The target was a PRD domain-containing protein from Streptobacillus.

Target sequence: MENLKMRVDILKQAGVIDENISSNVLKVIDMFKDKYNISLNEENGSMLVTHLTMMLKRMRDGESINPLESEELEELKTFTVYENAKDIYSKIEESINQKIDENEHGFMMTHLVTLLGGN

Starting minibinder sequence: DKKKILKKLLKKVMFDEVESEFFKAIKKVKDPGKVSVAKKLYKKILKAFKENPDSVRLEDIDDLFIIIILIIYIN

All structures and binding effects described here were computed, not observed in experiments.

## Variant 1

The binder's glutamate 17 and isoleucine 74 both became valine. Glu17 had hydrogen-bonded to target His51, salt-bridged Arg58 and touched Ile65, while Ile74 lay against target Ala14. The variant was predicted to stick worse than the starting design, which was kept. Val17 retained only Ile65, and Val74 hardly reached Ala14. The lost polar bonds probably mattered, though either mutation could have contributed.

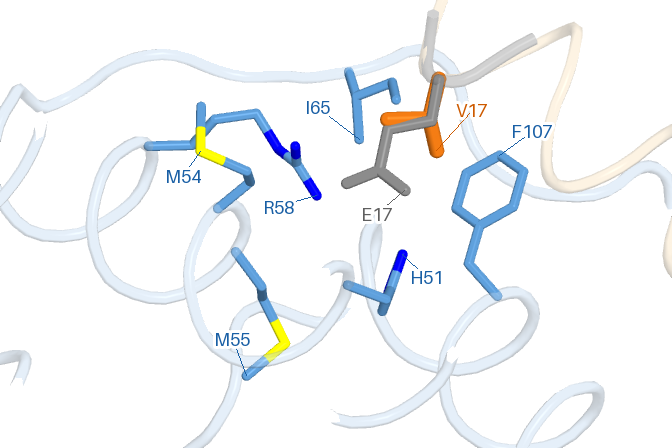
Glutamate 17 (gray) to valine (orange), with target residues in blue, including His51, Arg58 and Ile65. The close-ups each come from a single predicted structure, whose polar contacts are dashed; the text counts only contacts that most of the models share.

## Variant 2

Glutamate 17, the partner of target His51 and Arg58, went to alanine. This single mutation was predicted to be detrimental to binding. Ala17 only grazed the target, suggesting that this site needed glutamate's reach, its carboxylate or both.

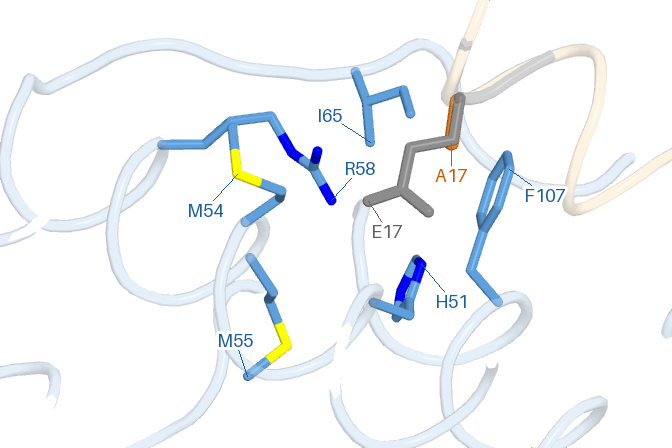
Glutamate 17 to alanine, near target His51, Arg58 and Ile65.

## Variant 3

Glutamate 17 to valine was paired with isoleucine 66 to leucine. Ile66, in the binder's third helix, had rested on target Leu11 and Thr50. The pair was predicted to make a poorer binder than the starting design. Val17 again lost His51 and Arg58, and Leu66 merely brushed target Arg7 and Leu11, so both sites may have suffered.

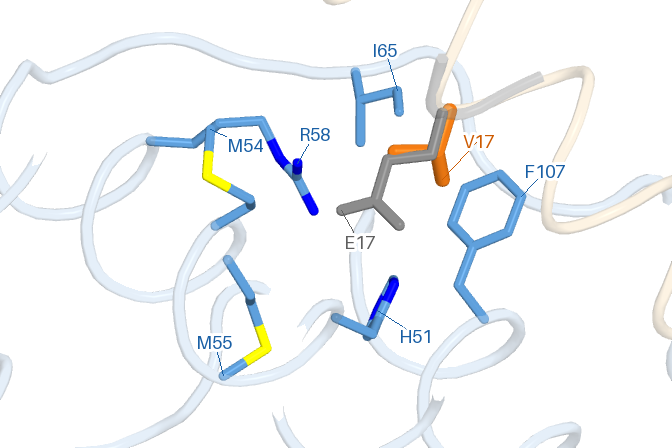
Glutamate 17 to valine, near target His51, Arg58 and Ile65.

## Variant 4

Glutamate 17 became leucine, and isoleucine 69, which had touched target Val16 and Met54, became tryptophan. This binder was expected to bind far less avidly than the starting design. Leu17 kept only target Ile65, Trp69 met target Leu11 and Met54, and binder Asp16 and Ser20 lost contacts. Tryptophan's bulk may have compounded the loss of Glu17.

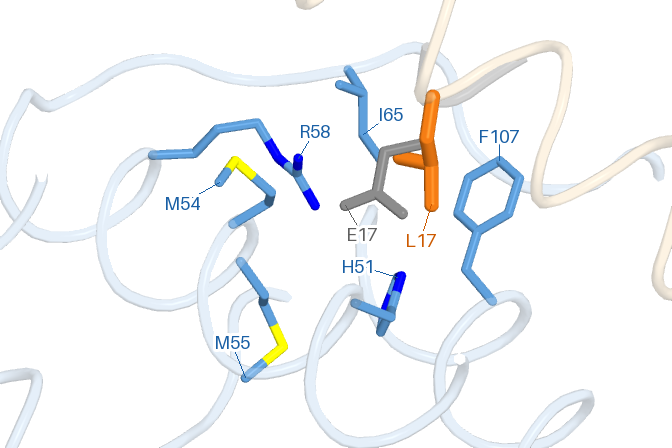
Glutamate 17 to leucine, near target His51, Arg58 and Ile65.

## Variant 5

Leucine 10 became phenylalanine, and phenylalanine 65 became tryptophan. Leu10 had sat against target Thr110, His111 and Thr114, and Phe65 against target Thr50 and Met54. The variant was predicted to stick about as well as the starting design, and was not kept. Both rings preserved those contacts and Phe10 added target Met47, but losses elsewhere along the binder's first helix may have offset the gains.

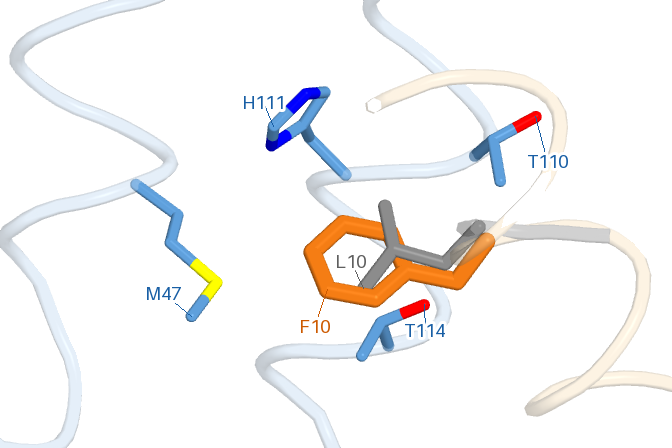
Leucine 10 to phenylalanine, among target Met47, Thr110, His111 and Thr114.

## Variant 6

Valine 13, nestled against target Phe107 and Thr110, became tyrosine. The mutation was predicted to be strongly detrimental. Tyr13 added target Leu68 and a hydrogen bond to Glu72, but binder Ile5 and Leu9 lost packing. The larger ring probably made its contacts at its neighbors' expense.

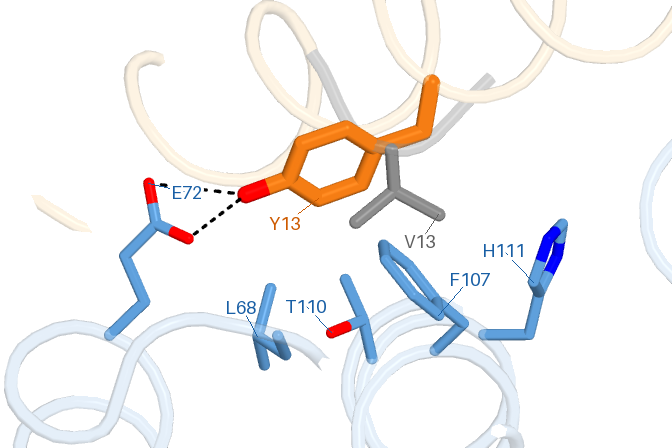
Valine 13 to tyrosine, among target Leu68, Glu72, Phe107 and Thr110.

## Variant 7

Aspartate 62, in the third helix, became leucine. Asp62 had salt-bridged target Arg7, hydrogen-bonded to Ser46 and Thr50, and touched Met47. The mutation was predicted to give a better binder, which became the best design so far. Leu62 gave up the polar bonds and packed against Ser46 and Thr50. Burying a carboxylate means stripping away its water, a cost that aspartate's bonds may not have repaid.

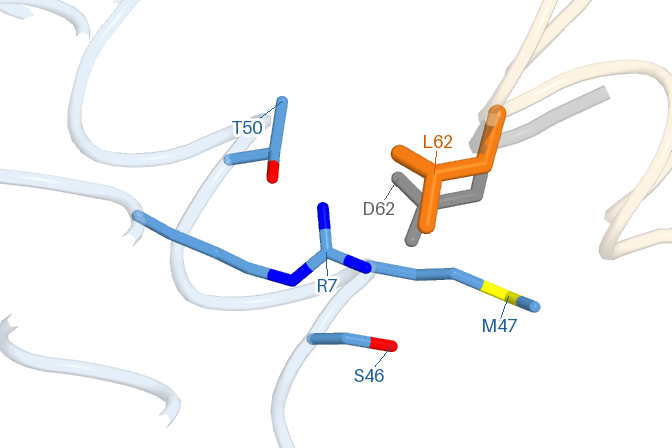
Aspartate 62 to leucine, beside target Arg7, Ser46, Met47 and Thr50.

## Variant 8

Methionine 14, which lay on target Met47, became tryptophan, and isoleucine 74, now just grazing target Ala14, became leucine. The variant was expected to bind far less avidly than the best design so far. Trp14 added target Thr50 and Leu74 settled on Ala14, but binder Ile69 and Tyr73 lost their packing against target Met54 and Lys57, respectively. The bulky indole may have shifted the third helix.

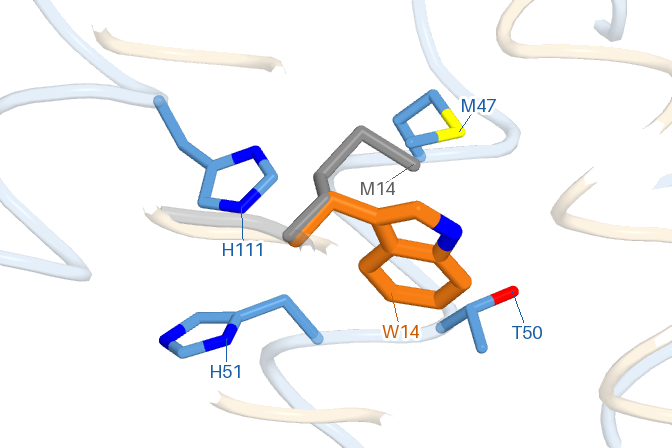
Methionine 14 to tryptophan, near target Met47, Thr50 and His51.

## Variant 9

Serine 20, which touched target Ile65, became tyrosine. This binder was predicted to stick about as well as the best design so far, and was not kept. Tyr20 added target Arg58 and a hydrogen bond to Glu63, while binder Lys28 lost its salt bridge to Glu63, apparently an even trade.

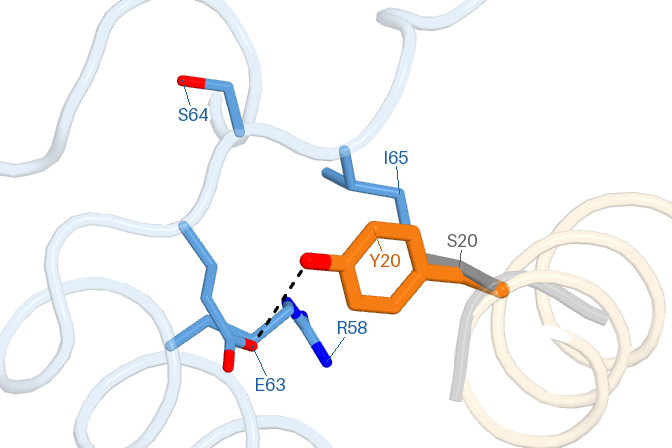
Serine 20 to tyrosine, beside target Arg58, Glu63 and Ile65.

## Variant 10

Lysine 34, in the second helix and without lasting target contact, became leucine. The change was predicted to harm binding greatly. Leu34 also stayed clear of the target, yet binder Lys28 lost target Glu63 and binder Leu62 lost target Ser46. The contacts did not explain so large an effect.

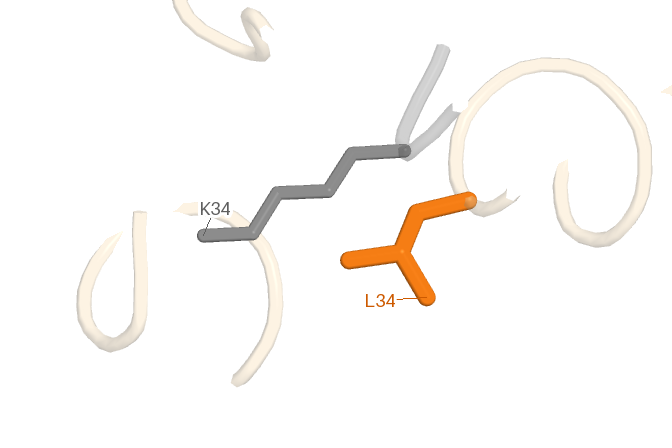
Lysine 34 to leucine, with no target residue close enough to show.

## Variant 11

Glutamate 21 became alanine, and lysine 28 became proline. Glu21 had touched target Met54 and salt-bridged Arg58, while Lys28 paired with target Glu63. The result was predicted to be a far poorer binder than the best design so far. Neither replacement held a target contact. Losing both salt bridges was a plausible cause, and proline may also have disturbed the helix.

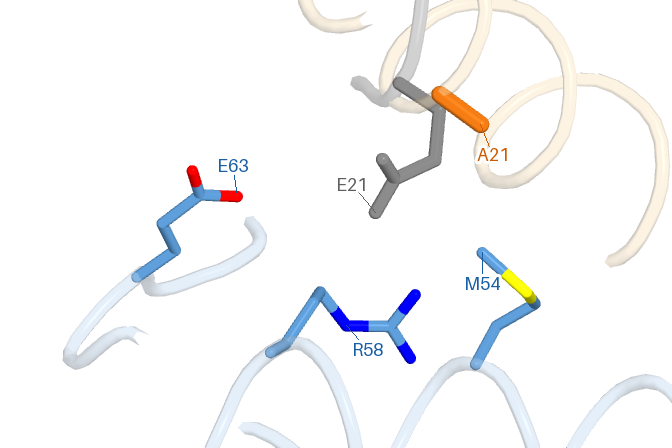
Glutamate 21 to alanine, near target Met54, Arg58 and Glu63.

## Variant 12

Lysine 3, which skimmed target Gly117 and Asn119, became glutamate, and leucine 62, against target Ser46 and Thr50, became lysine. This variant was expected to bind less avidly than the best design so far. Glu3 made no lasting contact. Lys62 hydrogen-bonded to Ser46 but brought positive charge near target Arg7, which probably repelled it.

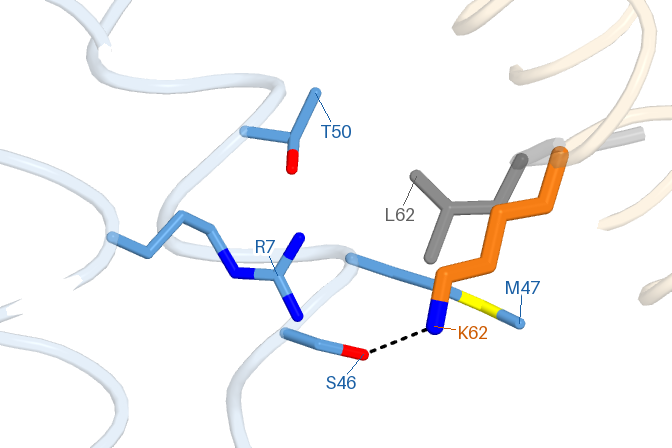
Leucine 62 to lysine, beside target Arg7, Ser46 and Thr50.

## Variant 13

Leucine 10, on target Thr110, His111 and Thr114, became methionine, and phenylalanine 65, on target Thr50 and Met54, became histidine. The binder was predicted to stick about as well as the best design so far, which stayed in place. Met10 kept leucine's partners and added target Met47, perhaps balancing the looser fit of His65.

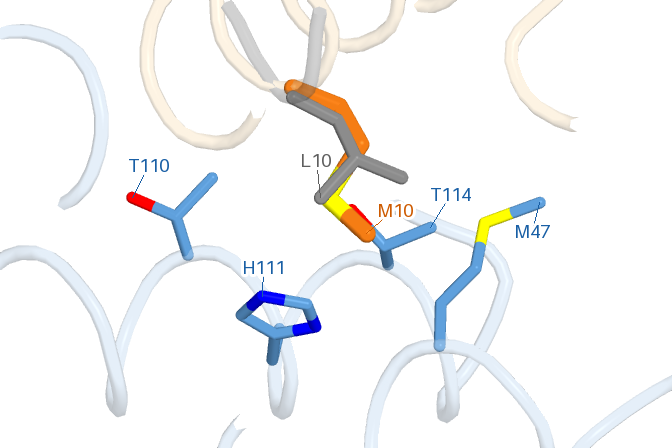
Leucine 10 to methionine, among target Met47, Thr110, His111 and Thr114.

## Variant 14

At the same two sites, leucine 10 became threonine and phenylalanine 65 became methionine. Together they were predicted to be detrimental. Thr10 traded its packing for a hydrogen bond to target Thr114, and Met65 scarcely reached target Thr50. Weaker nonpolar packing at both sites was the likely reason.

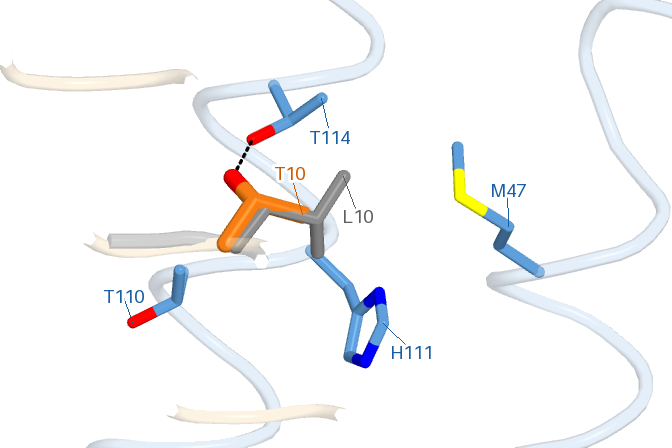
Leucine 10 to threonine, near target Thr110, His111 and Thr114.

## Variant 15

Leucine 9, against target Glu72 and Thr110, became histidine, and methionine 14, against target Met47, became isoleucine. The pair was predicted to leave a far poorer binder than the best design so far. The complex could not be modelled reliably, so no contacts were available to explain why.

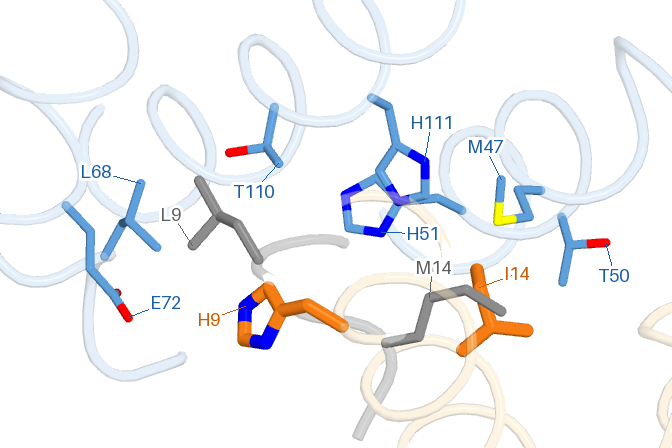
Methionine 14 to isoleucine and leucine 9 to histidine, with target Met47, Glu72 and Thr110.

## Variant 16

Lysine 2 became glutamate. Lys2 had hydrogen-bonded to the side chain and backbone of target Thr78 and leaned on Phe79. The variant was expected to bind far less avidly than the best design so far. Glu2 kept Phe79 but lost both hydrogen bonds, probably because a carboxylate cannot replace lysine as a donor.

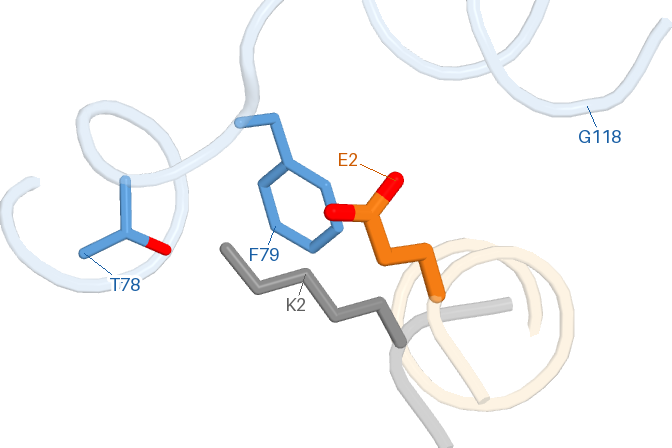
Lysine 2 to glutamate, beside target Thr78 and Phe79.

## Variant 17

The binder's leucine 46 became serine, and its leucine 58 became proline. Leu46, in the second helix, had no lasting target contact, while Leu58, in the third, touched target Met47. The variant was predicted to stick better than the best design so far, and replaced it. Binder Ser46 stayed off the interface, Pro58 kept Met47, and binder Glu59 joined it there. Proline may have subtly repositioned the helix, but neither mutation was tested alone.

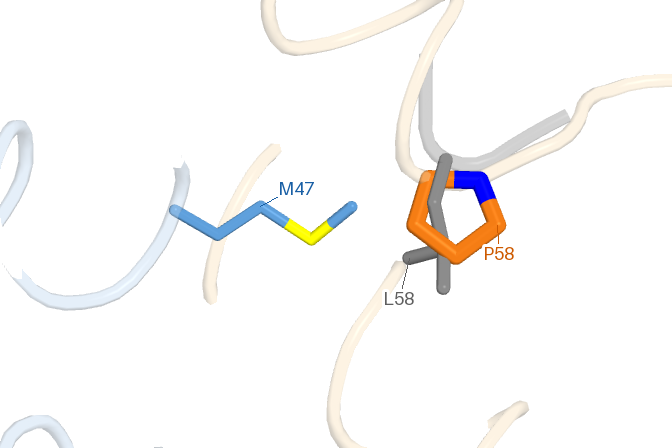
Leucine 58 to proline, beside target Met47.

## Variant 18

Leucine 9, on target Glu72, Leu76 and Thr110, became alanine, and glutamate 17, bonded to target His51 and Arg58, became methionine. The combination was predicted to be highly detrimental. Ala9 lost contact, and binder Lys12 lost its salt bridge to Glu72. Met17 lay against target His51 and Met54 without the polar bonds. Both changes probably loosened the first helix's grip.

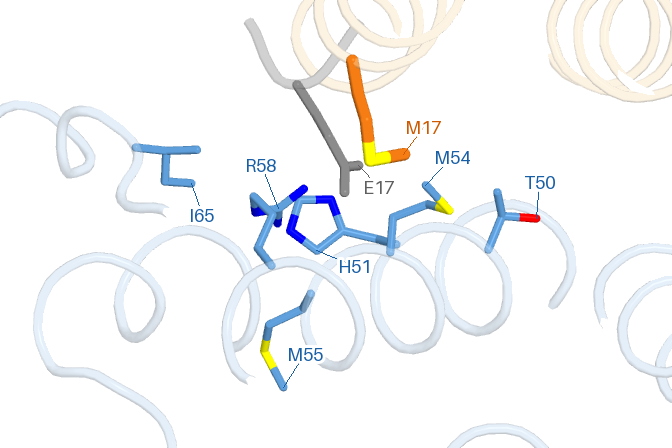
Glutamate 17 to methionine, near target His51, Met54 and Arg58.

## What the predictions favored

The best design overall was variant 17, carrying aspartate 62 to leucine, leucine 46 to serine and leucine 58 to proline. It was predicted to bind far better than the starting design, with a confidently modelled interface.

Final sequence: DKKKILKKLLKKVMFDEVESEFFKAIKKVKDPGKVSVAKKLYKKISKAFKENPDSVRPEDILDLFIIIILIIYIN

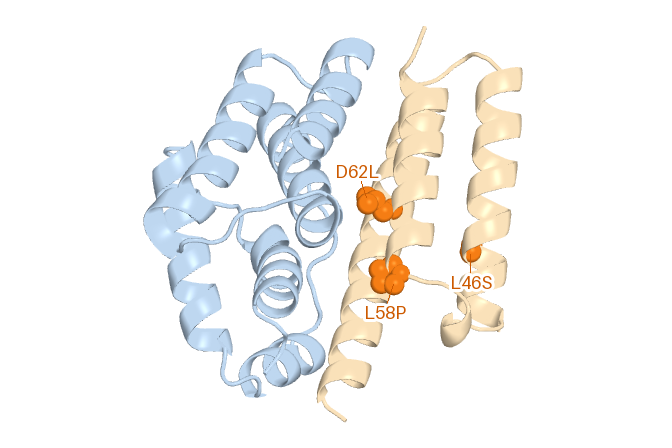
The final complex, with the target pale blue, the binder pale orange and the mutated side chains as orange spheres.

On the binder's first helix, the predictions favored a hydrogen-bond donor at position 2 for target Thr78, and glutamate at 17 for target His51 and Arg58. Between them, they favored sizeable nonpolar side chains at 9 and 10 and a compact one at 13, facing the target helix around Thr110. Met14, Glu21 and Lys28 also seemed worth keeping, though they were changed only in double mutants.

On the third helix, the predictions favored leucine over a charged residue at 62, against target Ser46, Met47 and Thr50. Binder Phe65, Ile69 and Tyr73 covered the patch around target Val16 and Met54. Pro58 was favored together with the binder's Ser46.

The predictions argued against removing the first helix's charged anchors, placing positive charge near target Arg7, or putting leucine at 34, even though it lay outside the interface. Large aromatics at 13, 14 or 69 also appeared only in designs predicted to bind far worse, although only the one at 13 was tested alone.